# Mutating a nanobody against a Brevundimonas DUF2293 domain-containing protein

Target sequence: MARRRKRKRSTFSEVEVREHISRHHQTCPAEFADAYALRIASRTWDPPTTLGHAVGLTIQNDVRHRFTDYDRLLRVPGLTRDEARLIVAGDVRSITRRWEEAG

Starting nanobody, numbered sequentially: QVQLQESGGGLVQAGGSLRLSCATSTHALSTYSMAWFRQAPGKEREFVAVLRNVDDKTDYANSVKNRFTISRDNAKNTVYLQMNSLKPEDTAVYYCAAKTGVLTLRDPDDYANWGQGTQVTVSS

Co-folded model of the target and the binder:
Amino acid sequence: MARRRKRKRSTFSEVEVREHISRHHQTCPAEFADAYALRIASRTWDPPTTLGHAVGLTIQNDVRHRFTDYDRLLRVPGLTRDEARLIVAGDVRSITRRWEEAG
Amino acid sequence: QVQLQESGGGLVQAGGSLRLSCATSTHALSTYSMAWFRQAPGKEREFVAVLRNVDDKTDYANSVKNRFTISRDNAKNTVYLQMNSLKPEDTAVYYCAAKTGVLTLRDPDDYANWGQGTQVTVSS
């Protein structure tokens, strides 16, 4: 029976996540950066997820749900998840781009 | 769930000015679209001004355009409404409101967070 190859899952420390956010998302509000670092450090990530990908995905998902119309749009009858994501995509980018600016 | 508290209302003569303040409980004020609404006796609550969370653009009701200015101070977690050239028709209770997103910004039913209001009375 052939040996099954297992992929090693990635973990990231709270410290390295905070350092990444401070370098690449410089004006992200500190309370959000702290929460993101805790969330990212509390889980394992499927390969080949990098630290930058984990941070980017976490921030984009949180911004979409909390700071755009996304969740409200999901309640519109007949509107698909993909359509809602397209409607708010520019808004997500505008907010996250603001956080990428130097403070 | 942001807590909002208005202040700065009062009695003023026509042509005068007032600045309303809306103190907020959030240290991330720029992530909210912040609006002012007003309600005169016997009337529906009406839109006055909004500052959008996405791009910081502002919008105003036609009746107040060029007389009122909405702004925010993130360091003080406070939103302002500067009201100049006041008219008796501006007499109302003024409410600060907060939501996320930029759709239906003029509709009071789409705002989840409200202050208690501050009375503005403009005498002729």

All structures and binding changes here are computed predictions, not laboratory measurements.

## Candidate 1

How does S30E change predicted affinity? It falls. In the binder's CDR1, S30 makes a backbone hydrogen bond to target R98, whereas glutamate only rests against that arginine. New contacts appear elsewhere, but binder A28 leaves target P29 and F32, and binder N53 loses its hydrogen bond to target F67. The starting sequence remains the working design.

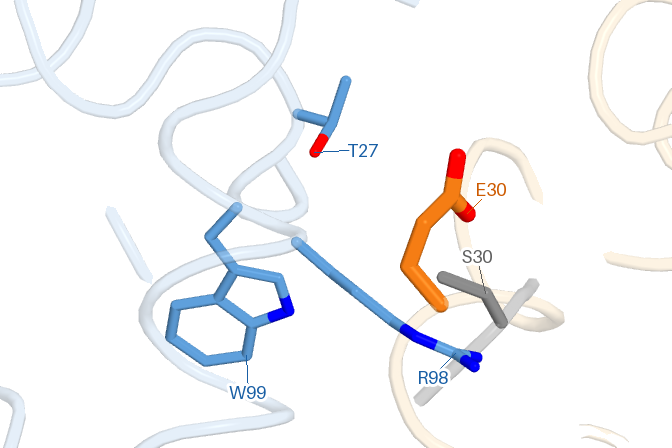
S30E (old side chain gray, new orange) near target T27, R98 and W99 (blue), with the old binder laid onto the new pose. These views use one predicted model apiece and draw its polar contacts as dashes; the text goes by what most predictions agree on, which may be fewer bonds.

## Candidate 2

Is D55T/G101S expected to damage the interface? Yes, severely. Binder D55 (CDR2) only grazes target R98, and G101 (CDR3) grazes target F67, T68 and D69. Glycine may suit a tight turn there, but the mutant has no reliable pose, and neither mutation can be singled out.

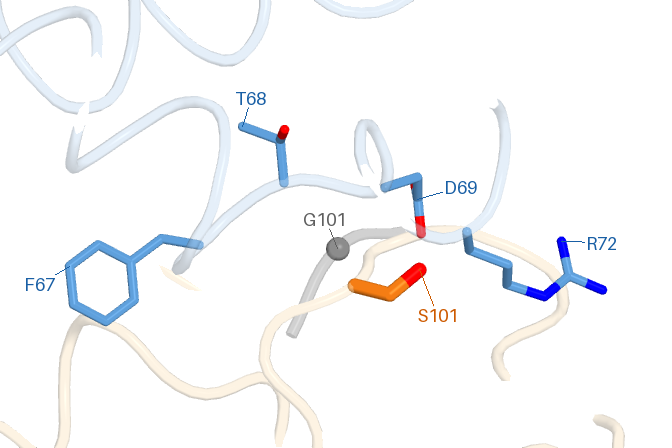
G101S near target F67, T68 and D69, laid onto the earlier pose.

## Candidate 3

Would ordering A28G/T104A give a better binder? No, a worse one is predicted. Binder A28 sits against target P29 and F32, while glycine hardly reaches P29. CDR3 position 104 skims target R72 either way. The lost methyl group at 28 is a plausible, though unisolated, cause.

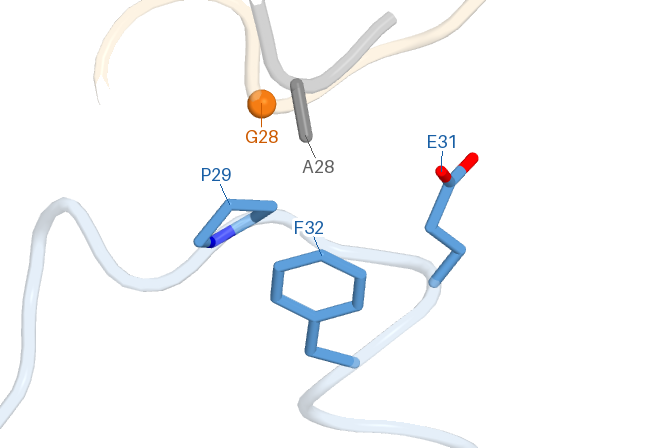
A28G beside target P29, E31 and F32.

## Candidate 4

Is D55N worth making? Probably not, as binding is predicted to fall. Asparagine keeps aspartate's shape but drops its charge, perhaps weakening a longer-range attraction to target R98. With so faint an original contact and no trustworthy mutant pose, this remains a guess.

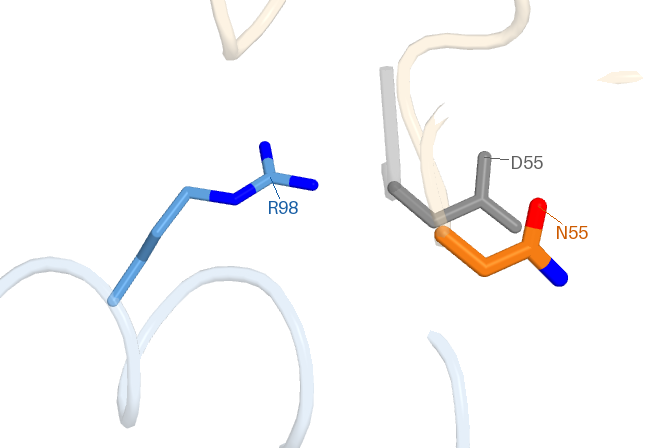
D55N near target R98.

## Candidate 5

Is T31P predicted to bind tighter, looser or the same? About the same. Proline lies against target F32 and F67 just as threonine does, suggesting that these rings need no hydroxyl partner. Binder Y32 gains contact with F67 while A28 loses F32. The working design is unchanged.

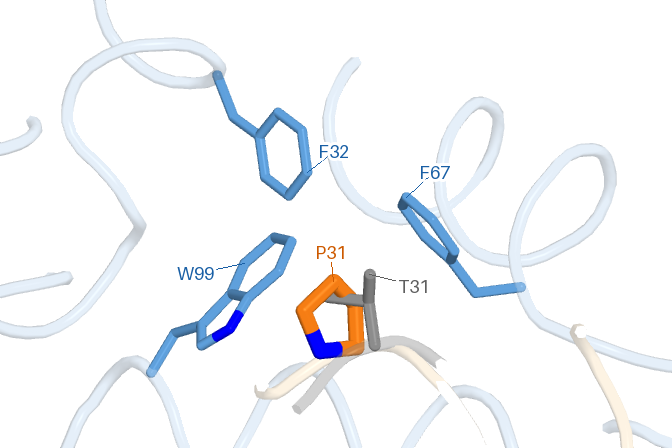
T31P with target F32, F67 and W99.

## Candidate 6

What does V54L/V102P do to predicted affinity? It drops sharply, leaving no dependable pose. Binder V54 rests on target D91 and hydrogen-bonds to target R98 through its backbone. Binder V102 makes a backbone hydrogen bond to target D69. Proline has no amide hydrogen to donate and leucine may crowd its site, so either could be responsible.

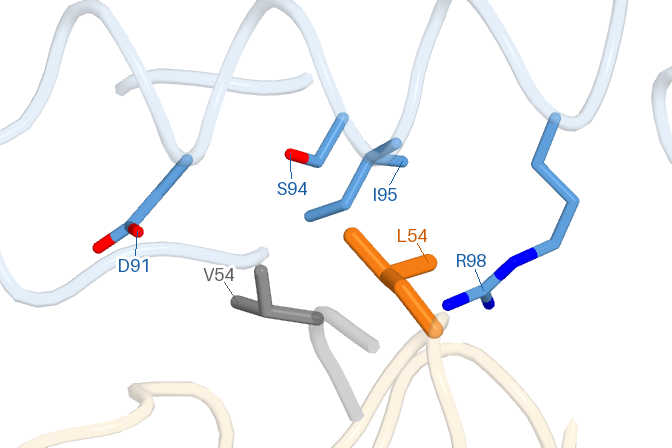
V54L near target D91, I95 and R98, laid onto the earlier pose.

## Candidate 7

Does T100D/V102I harm the modelled interface? Yes, binding likely suffers greatly. In CDR3, T100 touches target R66 and F67 and hydrogen-bonds to the R66 backbone. Aspartate could be repelled by target D69, or isoleucine could disturb the backbone bond from 102 to D69. No convincing pose emerges to settle it.

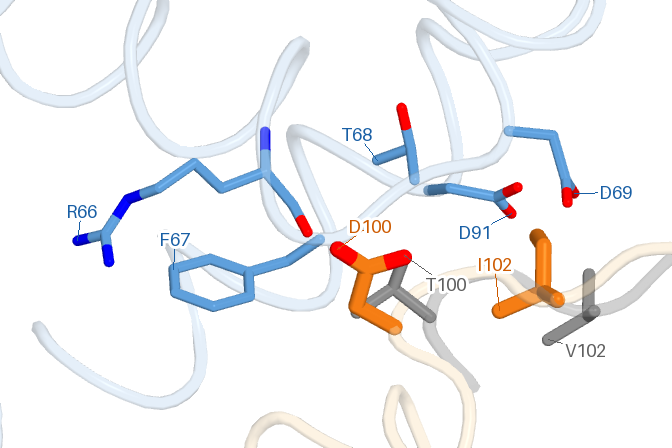
T100D/V102I near target R66, F67 and D69, laid onto the earlier pose.

## Candidate 8

Would T100G be a better binder to order? Yes, a much better one is predicted. Glycine gives up threonine's hydrogen bond and packing, barely brushing target residues 66 to 69. However, binder T26 and H27 now hydrogen-bond to target E31, binder Y32 meets target F67, and binder R72 moves clear of the like-charged target R98. Removing the side chain may let the loops settle more favorably. This becomes the working design.

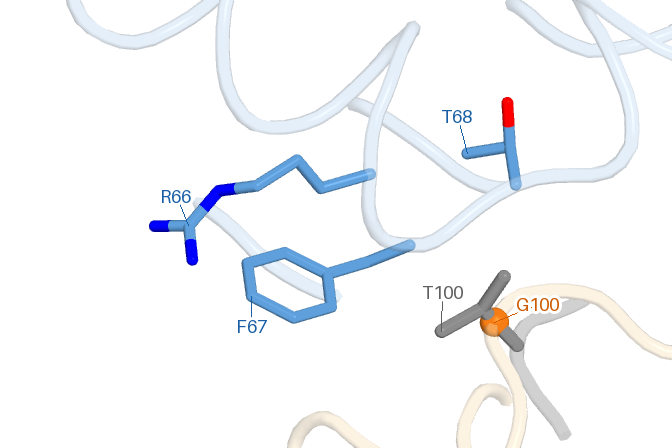
T100G beside target R66, F67 and T68.

## Candidate 9

Is D55K/T104E worth it? Probably not, since a large loss of binding is predicted. Binder T104 now rests on target R72, which glutamate might complement, but lysine at 55 puts a positive charge near target R98. Repulsion is a possible explanation, though there is no reliable pose to check.

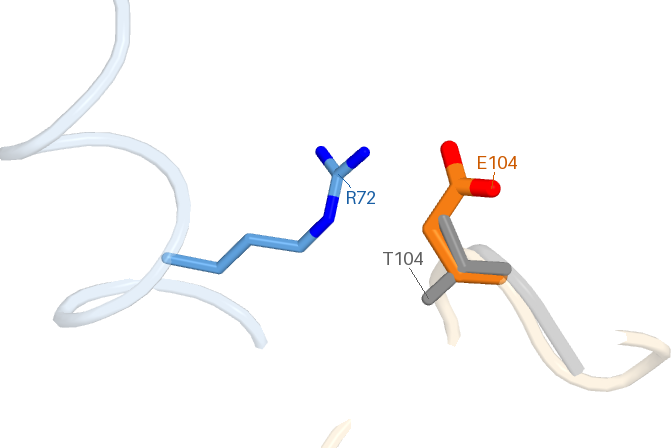
T104E near target R72, laid onto the earlier pose.

## Candidate 10

What is the predicted verdict on Y32L/L103A? Much looser. Leucine at binder position 32 still touches target F67, but without an aromatic ring. Alanine at 103 keeps the backbone hydrogen bond to target D69 but no longer packs against it, and binder T104 leaves target R72. Both smaller side chains may contribute by covering less surface.

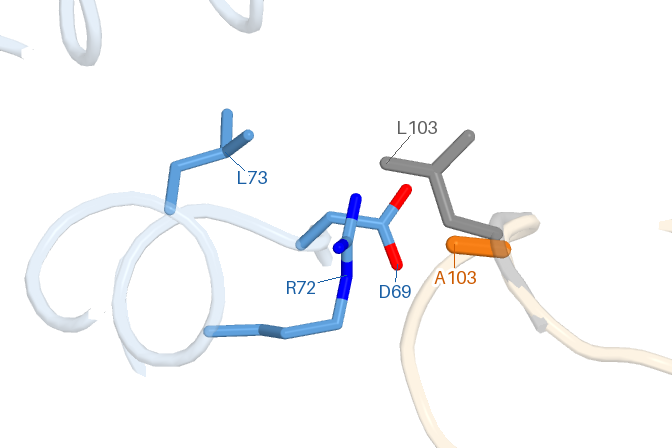
L103A near target D69, R72 and L73.

## Candidate 11

How does predicted affinity respond to T26A/D55N? It falls steeply. Alanine cannot make binder T26's hydrogen bond to target E31, and binder H27 and A28 also lose their hold on target E31, P29 and F32. Position 55 still just grazes target R98. D55N was unfavorable alone, so T26A cannot take all the blame.

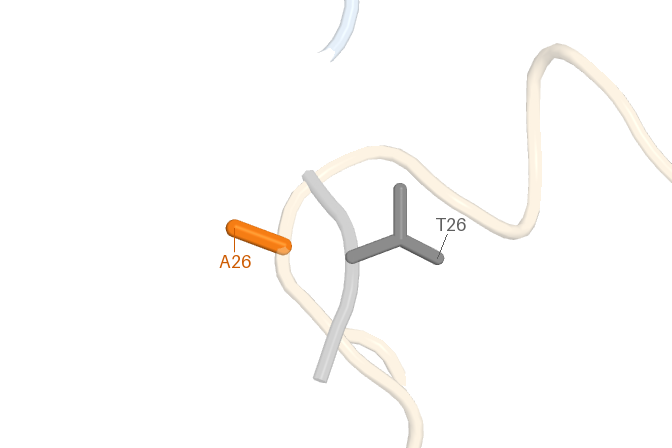
T26A, with the old binder laid onto the new pose and no target residue close enough to draw.

## Candidate 12

Does S30E damage the interface now that G100 is present? Yes, binding likely suffers. Glutamate again trades the backbone hydrogen bond to target R98 for simple packing, without a salt bridge. Binder T26 and H27 let go of target E31, suggesting that CDR1 shifts at a cost.

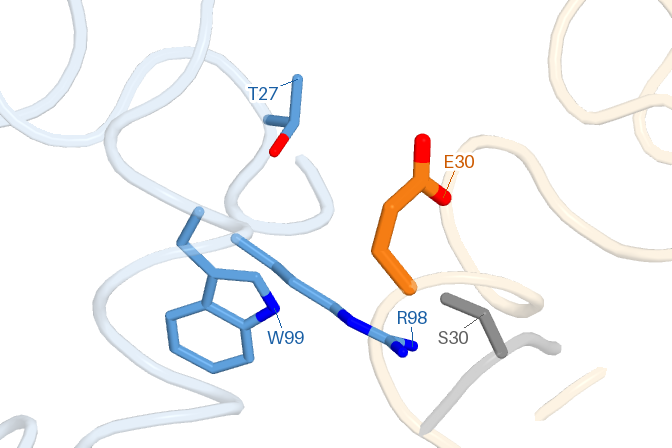
S30E near target T27, R98 and W99.

## Candidate 13

Would ordering S30D/T104W improve on the working design? No, it is predicted to be worse. Aspartate keeps the backbone bond to target R98, and tryptophan extends position 104's reach from target R72 to D69, L73 and V76. Yet the CDR1 bonds to target E31 vanish, and binder R72 nears target R98 again. These costs may outweigh the added surface.

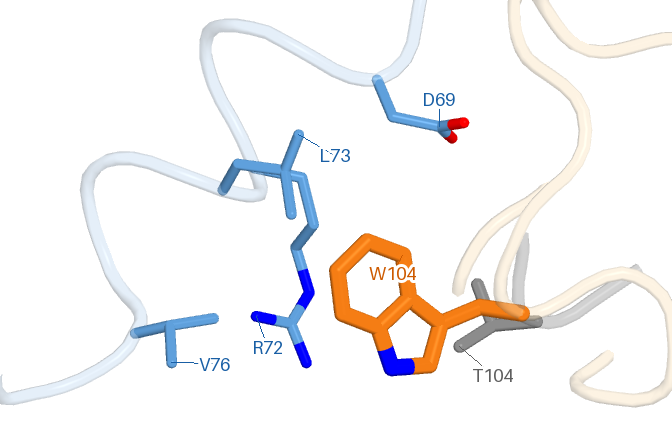
T104W against target D69, R72, L73 and V76.

## Candidate 14

Is T31P/D110E worth making? Probably yes, as a gain in binding is predicted. Binder position 31 moves from target F67 and W99 to F32 and F67, while the longer acid at CDR3 position 110 keeps its salt bridge to target R72. Binder V54 gains target I95 and binder D56 pairs with target R98, although the bonds to target E31 go. T31P was neutral before G100, so the gain could come from either mutation or the combination. Both join the working design.

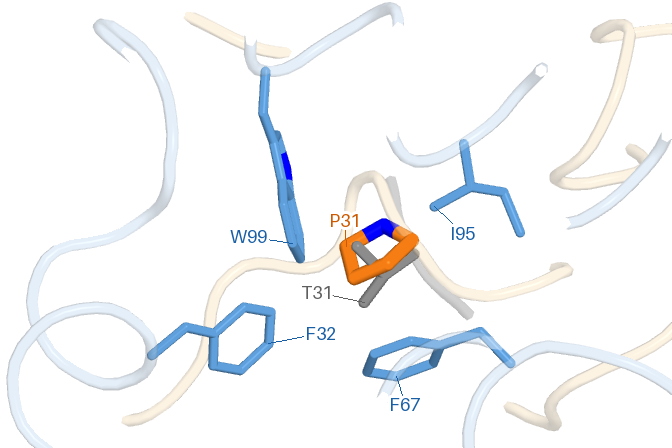
T31P with target F32, F67, I95 and W99.

## Candidate 15

Is P31V/V54I predicted to be tighter, looser or the same? Far looser. Valine still touches target F32 and F67, and isoleucine still touches target D91 and I95, adding a backbone bond to R98. Binder D56 loses its salt bridge, but the contacts hardly explain so large a fall. Proline's rigidity or valine's compactness at 54 may matter.

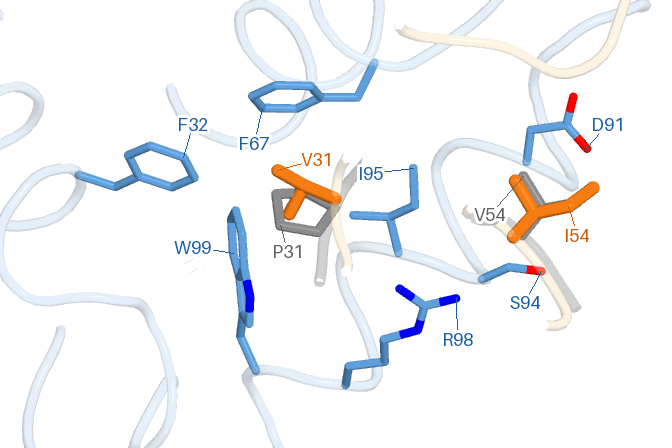
P31V/V54I near target F32, F67, D91, I95 and R98.

## Candidate 16

What happens to predicted affinity with H27P/S30E? It rises. Binder H27 only skims target E31, whereas proline packs against target F32. Binder E30 now forms a salt bridge with target R98, as D56 loses its own, and hydrogen-bonds to target W99, which binder P31 also reaches. S30E was unfavorable alone in both earlier backgrounds, so the prolines may shape CDR1 to aim the glutamate. Both mutations are kept.

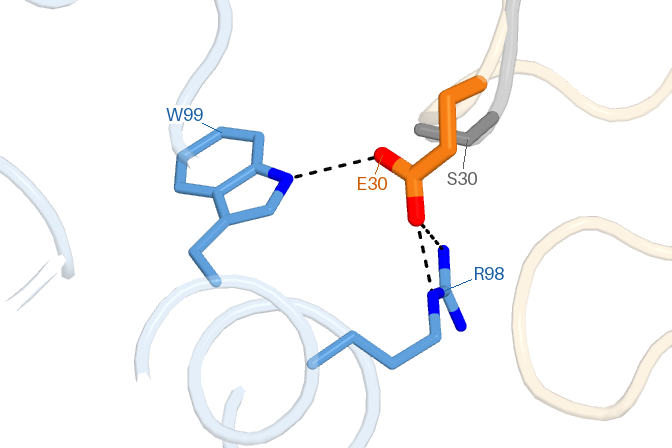
S30E with target R98 and W99.

## What the predictions favor

The best design carries H27P/S30E/T31P/T100G/D110E and is predicted, with a confidently modelled interface, to bind far better than the start.

Final sequence: QVQLQESGGGLVQAGGSLRLSCATSTPALEPYSMAWFRQAPGKEREFVAVLRNVDDKTDYANSVKNRFTISRDNAKNTVYLQMNSLKPEDTAVYYCAAKGGVLTLRDPDEYANWGQGTQVTVSS

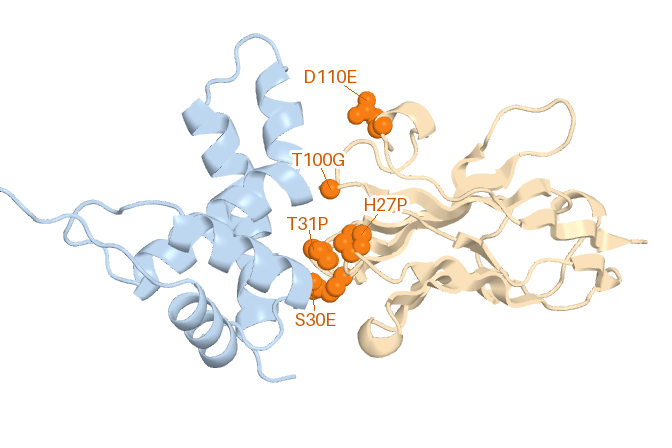
The final complex, with the target pale blue, the binder pale orange and mutated side chains as orange spheres.

The predictions favor nonpolar and aromatic cover for target F32, F67 and W99, supplied by binder P27, P31 and Y32, with A28 against target P29. Target R98 takes an acid at binder position 30, but this helps only in the design with both prolines. Binder N53 hydrogen-bonds to target F67 and R98, and compact V54 fits against target D91 and I95.

In CDR3, glycine at 100 is the only isolated improvement. It accompanies backbone hydrogen bonds from binder G101 to target F67 and from V102 and L103 to target D69. Binder K99 pairs with target D69, and an acid at 110 pairs with target R72.

The predictions argue against replacing binder D55. They also disfavor enlarging V54, altering G101 or V102, and shrinking A28, Y32 or L103, though these changes are tested only in pairs. Extra bulk at 104 brings no evident benefit despite its broader contact.